The target is the Cyanophage baseplate Pam3 plug gp18 domain-containing protein from Desulfosporosinus.

Target sequence, possibly a single domain: MKIIPLTSAPYQSLTTTIPVDGKNLKLKLGISYNSAANYWTMSITDPSTSNLILDNIPLLTGGYPAADLLGQFKYLGLGSATIVNVGNSVMDSPDSTNLGTDFLLAWGDTIG

Starting nanobody, numbered sequentially along the chain: EVQLVESGGGLVQAGGSLRLSCVASGIITDDDTLAWYRQPPGNERDWVATILIDHTKYADSVKGRFTVSRDNAKNTLYLQMNSLEPEDTATYYCWDKDDNIWGQGTLVTVSS

Predicted complex (target, then binder):
């Protein structure tokens, strides 16, 4: 499992390599804050082709048990990802200020 | 079922140090979200620190004085407490957030 190094910048993009199911996936992640609806979204792009794989994945849930953000997309072989509350926030998901500090994006092998 | 057992509590003078241990009956890995909480006498349980992988987060009241760590080979979570104050007097609990499992607690008393 890997912690994806996010910040609370309202638009951010990073290319990263994630060890998933015994192989390394190279992915381009787009992270955006929806200020009208007050939640974060993620897009996943294949950096070699620039093809969009998934869009508008909400970075919601920090409760127990944490939900797999990619649970309905297991057929894509992207592994499993969760938002983990490692702080003392009373909210179940990150606000505009605490992504990458109180709430971490964790990504790893496929669950289930 | 995983069980958590805290130890290392006791009586210490203000300014002193203690190291608490939390031993798990099962395997602990970096993927486990582990935390320390404390309950002062007559008060509710307060968050102290969390560890996930190499990421650590601390309550403001203990930053710079307490250090959380883990030894996965020993299935043990640690809390190093330095510069103890009478306000640190509490029963200290370890918590496995992912399985929602608590230890029985260990009492720390800090005398003036």
């Amino acid at each position: 499992m890997k912690i994806i190094p996010l910040t609370s910048a309202p638009y951010q993009s990073l290319t990263t390599t994630i060890p998933v199911d015994g192989k390394n996936l190279k992915l381009k992640l787009g992270i955006s804050y929806n200020s009208a609806a007050n939640y974060w979204t993620m897009s996943i792009t294949d950096p070699s082709t620039s093809n969009l794989i998934l869009d508008n994945i909400p970075l919601l849930t920090g409760g127990y048990p944490a939900a797999d953000l990619l649970g309905q997309f297991k057929y894509l072989g992207l592994g499993s990802a969760t938002i983990v509350n490692v702080g003392n926030s009373v909210m179940d998901s990150p606000d505009s200020t605490n992504l990458g500090t109180d709430f971490l994006l964790a990504w790893g092998d496929t669950i289930g | 079922e995983v069980q958590l057992v805290e130890s290392g509590g006791g009586l210490v003078q203000a300014g002193g140090s203690l190291r608490l241990s939390c031993v798990a009956s099962g395997i602990i890995t970096d993927d486990d979200t582990l935390a320390w909480y404390r309950q002062p006498p007559g008060n509710e349980r307060d968050w102290v620190a969390t560890i996930l992988i190499d990421h650590t987060k601390y309550a403001d009241s203990v930053k710079g004085r307490f250090t959380v760590s883990r030894d996965n080979a020993k299935n043990t979570l640690y809390l190093q407490m330095n510069s103890l104050e009478p306000e640190d007097t509490a029963t200290y609990y370890c918590w496995d957030k992912d399985d929602n499992i608590w230890g029985q607690g260990t009492l720390v008393t800090v005398s003036s």

All structures and outcomes here are computed, and none has been tested by experiment.

## Trial 1: Positions 50, 52 and 100

With p.Thr50Phe, p.Leu52Ile and p.Asn100Val, predicted binding is much weaker. In the parent sequence, CDR2 residue Thr50 hydrogen-bonds to the target's Val86 backbone, Leu52 rests against target Ile3, Val84 and Val86, and CDR3 residue Asn100 meets target Tyr64. The variant cannot be placed reliably. Phenylalanine lacks threonine's hydroxyl and may crowd Val86, although any of the three substitutions could contribute.

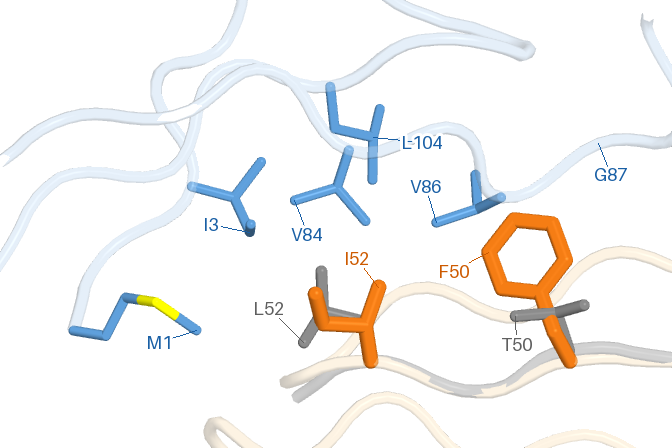
Binder p.Leu52Ile and p.Thr50Phe overlaid on the parent pose near target Ile3, Val84 and Val86, with old side chains gray, new ones orange and target residues blue. In every panel, a dashed line is a polar contact in that particular model; a bond that most other predictions lack is treated as absent in the text.

## Trial 2: Positions 50, 53 and 98

Combining p.Thr50Val, p.Ile53Pro and p.Asp98Phe is computed to be highly unfavorable. The binder's Ile53 originally covers target Met1, Lys2 and Ile3, while Asp98 only grazes target Tyr64. No dependable pose emerges, perhaps because valine cannot hydrogen-bond as threonine does or because proline distorts CDR2.

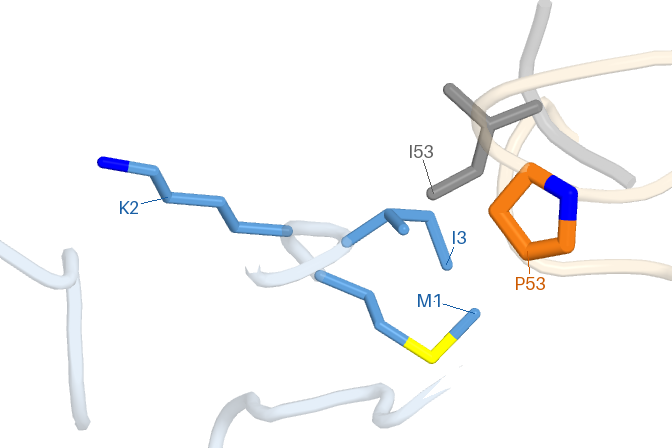
Binder p.Ile53Pro overlaid on the parent pose beside target Met1, Lys2 and Ile3.

## Trial 3: Position 30

The substitution p.Asp30Pro leaves predicted affinity essentially unchanged and is not retained. Neither residue at this CDR1 position touches the target consistently, which probably explains the tolerance.

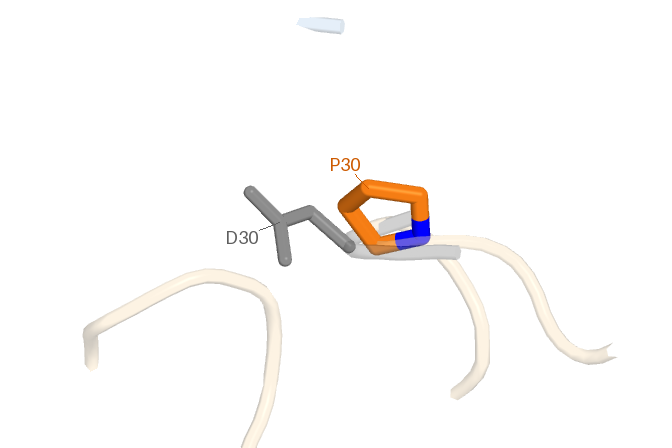
Binder p.Asp30Pro, with no target residue close enough to draw.

## Trial 4: Position 31

With p.Asp31Val alone, the nanobody is far less likely to bind, by the model. Its Asp31 lies against target Met1, whereas the valine variant has no credible placement. A hydrophobic residue might seem to suit methionine, so the result suggests that aspartate's charge or its influence on CDR1 shape matters.

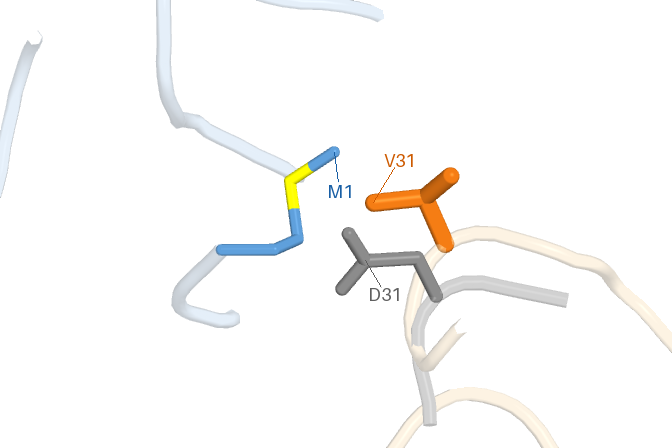
Binder p.Asp31Val beside target Met1.

## Trial 5: Positions 31, 33 and 100

Predicted affinity decreases with p.Asp31Val, p.Thr33Leu and p.Asn100Arg. These positions originally contact target Met1, Val84 and Tyr64, respectively, and the variant's pose is again uncertain. The decline is milder than with p.Asp31Val alone, a difference the contacts cannot explain.

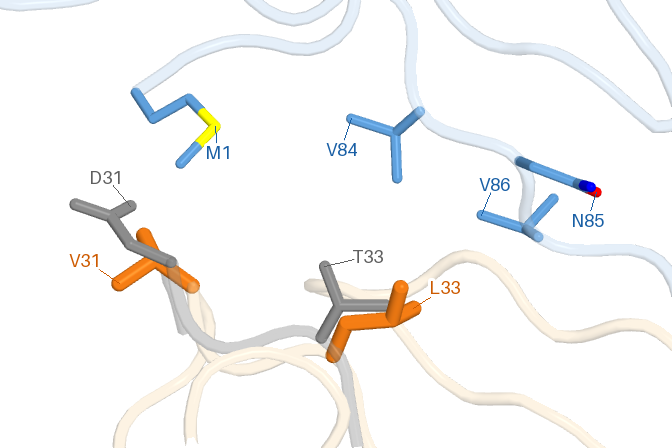
Binder p.Thr33Leu and p.Asp31Val near target Met1 and Val84.

## Trial 6: Positions 31, 52 and 53

The set p.Asp31Pro, p.Leu52Ser and p.Ile53Val makes predicted binding far weaker. All three original residues touch the target's N-terminal segment, and the variant finds no reliable pose. Small, polar serine plausibly leaves the hydrophobic patch of target Ile3, Val84 and Val86 uncovered, but the loss of binder Asp31 is also suspect.

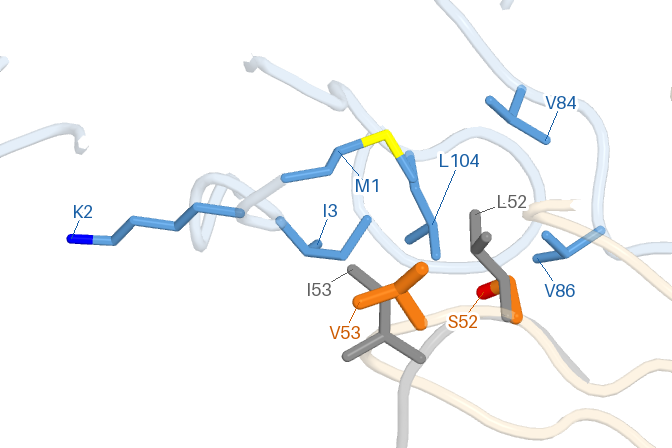
Binder p.Leu52Ser and p.Ile53Val overlaid on the parent pose near target Met1, Ile3, Val84 and Val86.

## Trial 7: Positions 97, 98 and 99

Together, p.Lys97Arg, p.Asp98Asn and p.Asp99Asn are computed to be neutral, so the parent sequence stands. The binder's Lys97 lies against target Asn85, which arginine only brushes. Its Asn98 remains marginal, while Asn99 gains a backbone hydrogen bond to target Tyr64. These small changes in CDR3 may offset one another.

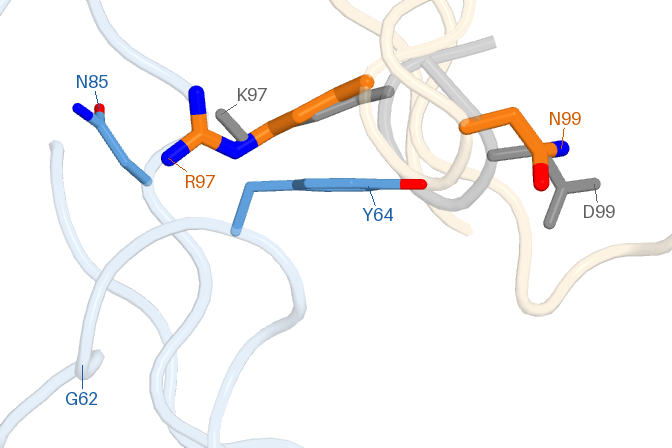
Binder p.Lys97Arg and p.Asp99Asn near target Gly62, Tyr64 and Asn85.

## Trial 8: Positions 32, 53 and 98

Predicted affinity increases with p.Asp32Asn, p.Ile53Met and p.Asp98Asn, and this variant becomes the parent sequence. Binder position 32 still has no stable contact, and position 98 still skims target Tyr64. The new Met53 touches target Met1 and Ile3 but misses Lys2. Nearby, binder Leu52 gains target Met1, and binder Lys57 loses target Gly87. Either improved hydrophobic packing or the removal of two negative charges could account for the gain.

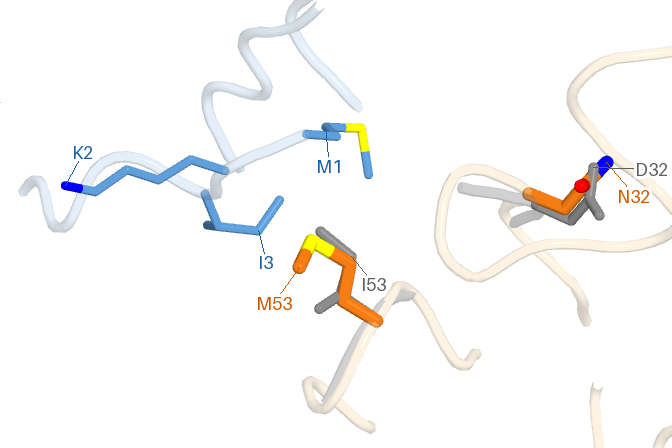
Binder p.Ile53Met and p.Asp32Asn near target Met1, Lys2 and Ile3.

## Trial 9: Positions 33, 53 and 99

Introducing p.Thr33Ile, p.Met53Tyr and p.Asp99Ser sharply lowers predicted affinity. The binder's Ile33 reaches target Val86 as well as Val84, Tyr53 keeps target Met1 and Ile3, and Ser99 loses a faint contact with target Tyr64. The pose shifts, letting binder Lys97 hydrogen-bond to target Asn85 and the Gly87 backbone. However, binder Asp31 leaves target Met1, and framework Trp47 leaves target Gly87 and Asn88. The bulkier side chains may displace the nanobody at a cost the new bonds cannot repay.

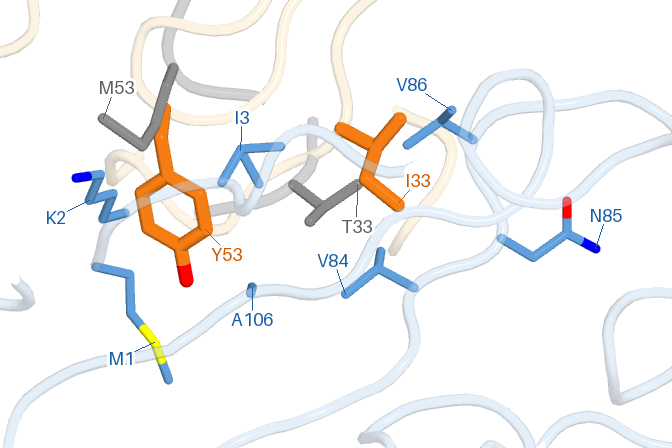
Binder p.Met53Tyr and p.Thr33Ile near target Met1, Ile3, Val84 and Val86.

## Trial 10: Positions 33, 52 and 99

A variant carrying p.Thr33Ala, p.Leu52Ser and p.Asp99Asn is much less likely to bind, by the model. Binder Thr33 and Leu52 both lean on target Val84, and shortening them probably strips packing from that strand. No trustworthy pose is found, as in the earlier trial with serine at position 52.

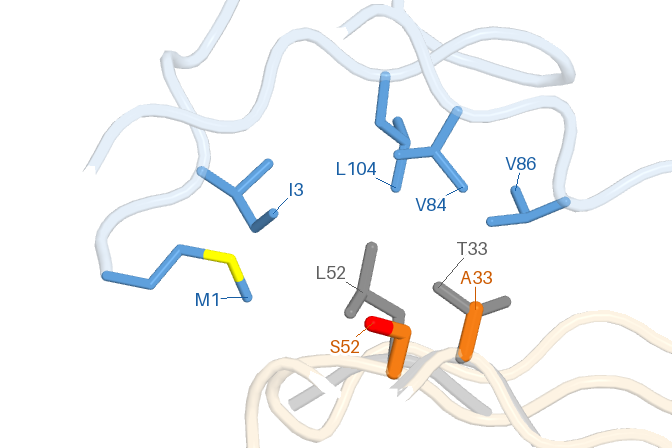
Binder p.Leu52Ser and p.Thr33Ala overlaid on the parent pose near target Ile3, Val84 and Val86.

## Trial 11: Position 50

On its own, p.Thr50Trp is computed to be strongly unfavorable. Threonine both touches target Val86 and hydrogen-bonds to its backbone, whereas the tryptophan variant cannot be docked with confidence. The indole ring is probably too large for this space.

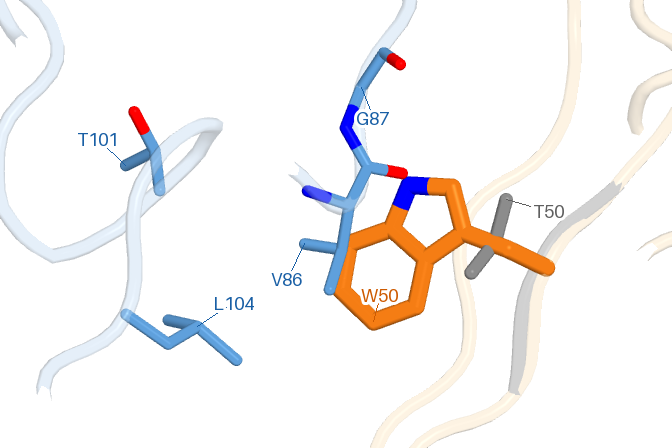
Binder p.Thr50Trp overlaid on the parent pose near target Val86, Gly87, Thr101 and Leu104.

## Trial 12: Position 50

Predicted binding is weaker with p.Thr50Ser. Serine preserves both the contact with target Val86 and the hydrogen bond to its backbone, so the contacts do not explain the loss. Threonine's extra methyl group may fill space or hold the hydroxyl in position.

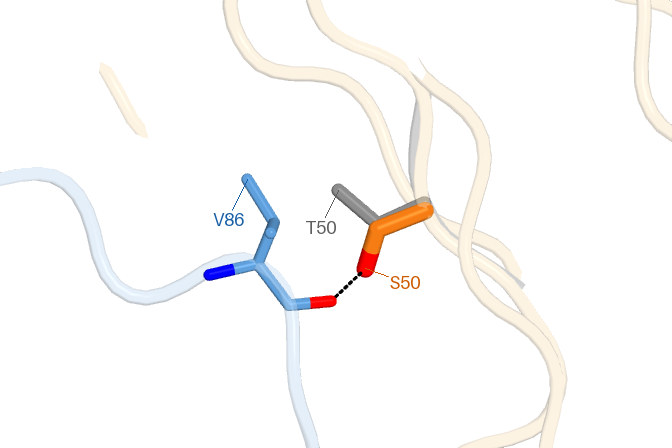
Binder p.Thr50Ser beside target Val86.

## Trial 13: Positions 98, 99 and 100

The substitutions p.Asn98Trp, p.Asp99Tyr and p.Asn100Val greatly reduce predicted affinity. In the parent sequence, Asn100 rests on target Tyr64 and the other two lie at its fringe. Aromatic residues could in principle stack with tyrosine, yet no convincing pose results. Replacing three consecutive polar residues may disturb the CDR3 turn.

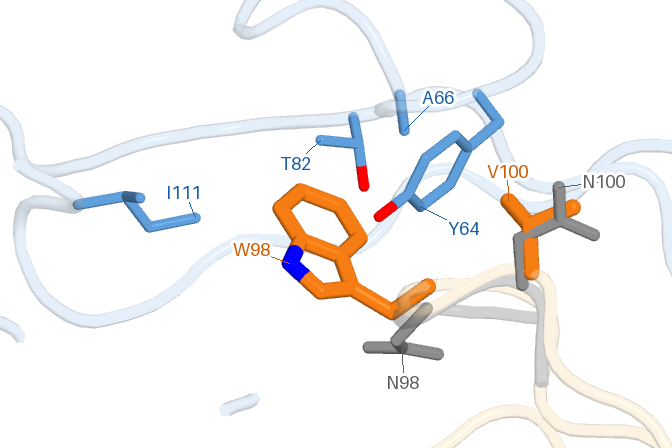
Binder p.Asn98Trp and p.Asn100Val overlaid on the parent pose near target Tyr64, Ala66, Thr82 and Ile111.

## Trial 14: Position 57

With p.Lys57Asn, predicted binding is stronger, and the substitution enters the parent sequence. Lysine at this CDR2 position touches target Val86 and forms a salt bridge with target Asp102. Asparagine instead hydrogen-bonds to both Asp102 and the Val86 backbone, while binder His55 loses a contact with target Ile3. A short amide bridging two target loops appears to be worth more than a flexible charge pair.

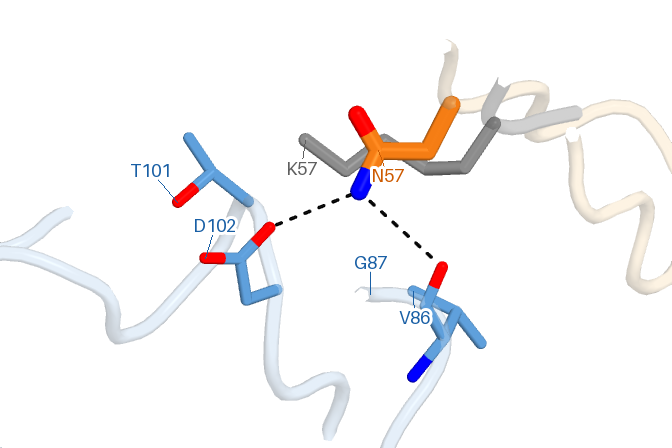
Binder p.Lys57Asn near target Val86, Gly87, Thr101 and Asp102.

## Trial 15: Positions 53, 55 and 97

The combination of p.Met53Asp, p.His55Tyr and p.Lys97Arg is computed to be unfavorable. In the current parent model, Met53 spans target Met1, Lys2 and Ile3, but aspartate retains only Met1. Binder Tyr55 touches target Leu104 as histidine does, and Arg97 firms up a contact with target Asn85 and hydrogen-bonds to the target's Gly62 backbone. A short, charged residue facing the largely hydrophobic N-terminal segment is the likeliest liability.

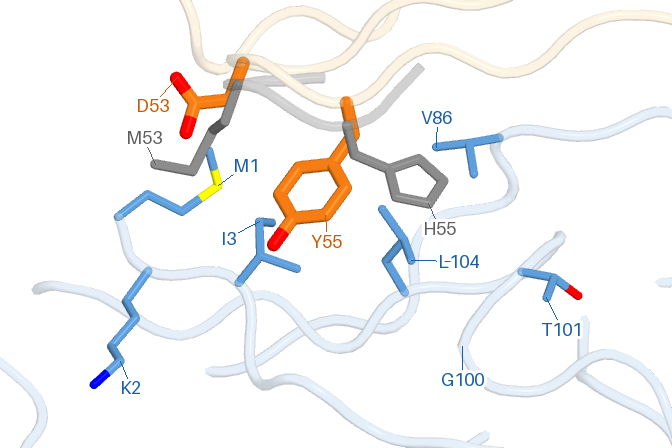
Binder p.His55Tyr and p.Met53Asp near target Met1, Lys2, Ile3 and Leu104.

## Trial 16: Positions 53, 55 and 98

With p.Met53Leu, p.His55Tyr and p.Asn98Thr, the nanobody is more likely to bind, by the model, and all three are carried forward. Its Leu53 keeps target Met1, Lys2 and Ile3. Its Tyr55 now touches target Val86 as well as Leu104 and hydrogen-bonds to the target's Thr101 backbone. Binder Thr98 gives up the backbone hydrogen bond that Asn98 makes to target Tyr64 in the parent model, while Lys97 gains one to the target's Asn85 backbone. Tyrosine may drive the gain, but its more limited contacts in trial 15 suggest that it depends on its neighbors.

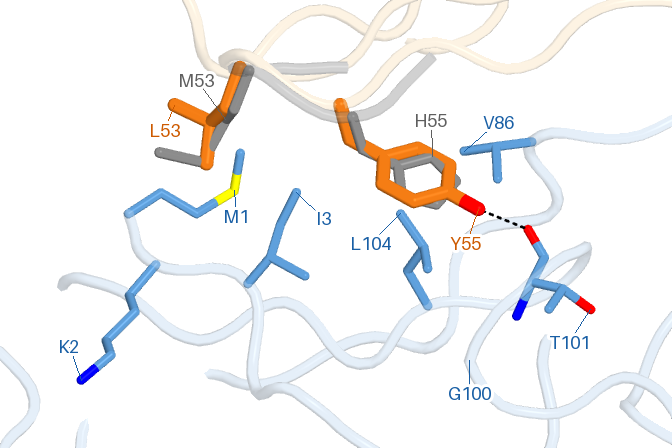
Binder p.His55Tyr and p.Met53Leu near target Met1, Ile3, Val86, Thr101 and Leu104.

## Trial 17: Positions 52, 55 and 100

Predicted affinity falls steeply with p.Leu52Ala, p.Tyr55Ser and p.Asn100Leu. The first two remove large side chains that cover target Met1, Ile3, Val84, Val86 and Leu104, and the third alters the partner of target Tyr64. The variant has no well-defined pose, plausibly because so much hydrophobic packing is lost.

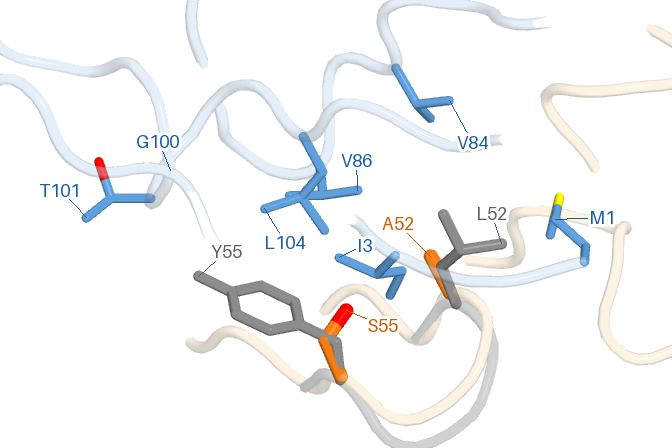
Binder p.Leu52Ala and p.Tyr55Ser overlaid on the parent pose near target Ile3, Val84, Val86 and Leu104.

## Trial 18: Positions 30, 50 and 97

Predicted binding is far weaker with p.Asp30Glu, p.Thr50Val and p.Lys97Pro. Binder Asp30 only brushes target Met1, but Thr50 and Lys97 hydrogen-bond to the backbone of target Val86 and Asn85, respectively. Neither replacement side chain at those two positions can form such a bond, which may explain why the complex cannot be modelled reliably.

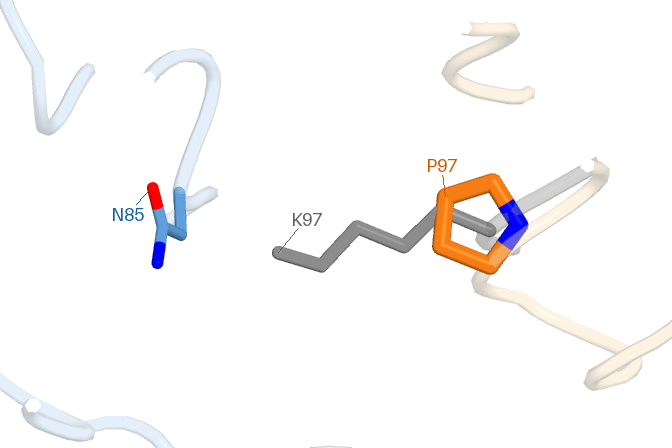
Binder p.Lys97Pro overlaid on the parent pose beside target Asn85.

## Trial 19: Position 53

The substitution p.Leu53Val makes little difference to predicted affinity, and leucine is kept. Valine retains target Ile3 but loses Met1 and Lys2. Binder Leu52 also loses target Met1, while Tyr55 gains target Ile3. Covering Ile3 may therefore be the main role of position 53.

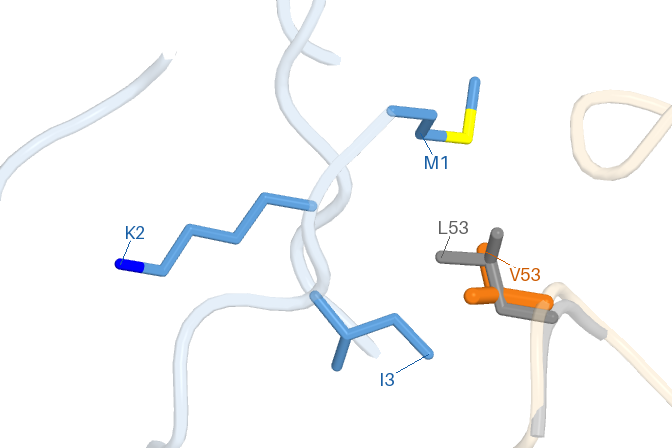
Binder p.Leu53Val beside target Met1, Lys2 and Ile3.

## The resulting design

The best design overall comes from trial 16 and differs from the start by p.Asp32Asn, p.Ile53Leu, p.His55Tyr, p.Lys57Asn and p.Asp98Thr. Its predicted binding is much stronger than that of the starting nanobody, although confidence in the modelled interface is only moderate.

Final sequence: EVQLVESGGGLVQAGGSLRLSCVASGIITDDNTLAWYRQPPGNERDWVATILLDYTNYADSVKGRFTVSRDNAKNTLYLQMNSLEPEDTATYYCWDKTDNIWGQGTLVTVSS

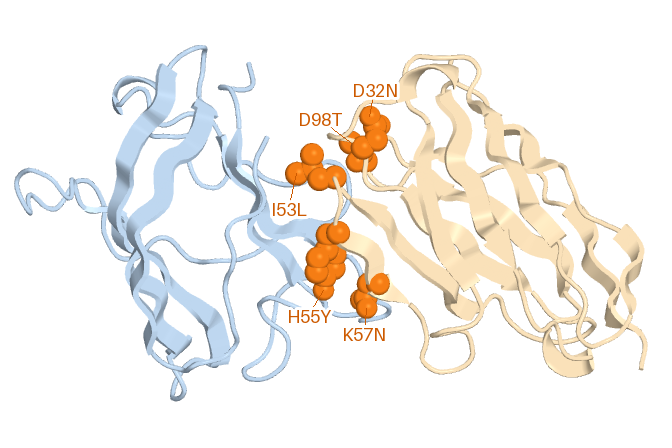
The whole final complex, with the target pale blue, the binder pale orange and side chains that differ from the start as orange spheres.

## What the target wants

The predictions favor a binder whose CDR2 covers the target's hydrophobic patch of Ile3, Val84, Val86 and Leu104 while hydrogen-bonding to the surrounding loops. In the binder, this means leucine at 52, a moderately sized nonpolar residue at 53 and, with such a neighbor, tyrosine at 55 to reach the target's Thr101 backbone. Single substitutions give the clearest preferences: threonine over serine or tryptophan at 50, asparagine over lysine at 57, and aspartate over valine at 31. Binder Thr33, Trp47, Lys97 and Asn100 support the interface at target Val84, Gly87 and Asn88, Asn85, and Tyr64, respectively, while binder position 30 tolerates proline.

The models argue against bulk at binder position 50. With less certainty, because the substitutions come in groups, they also disfavor shrinking Leu52 or Tyr55, placing aspartate, proline or tyrosine at 53, resizing Thr33, and loading CDR3 with hydrophobic residues.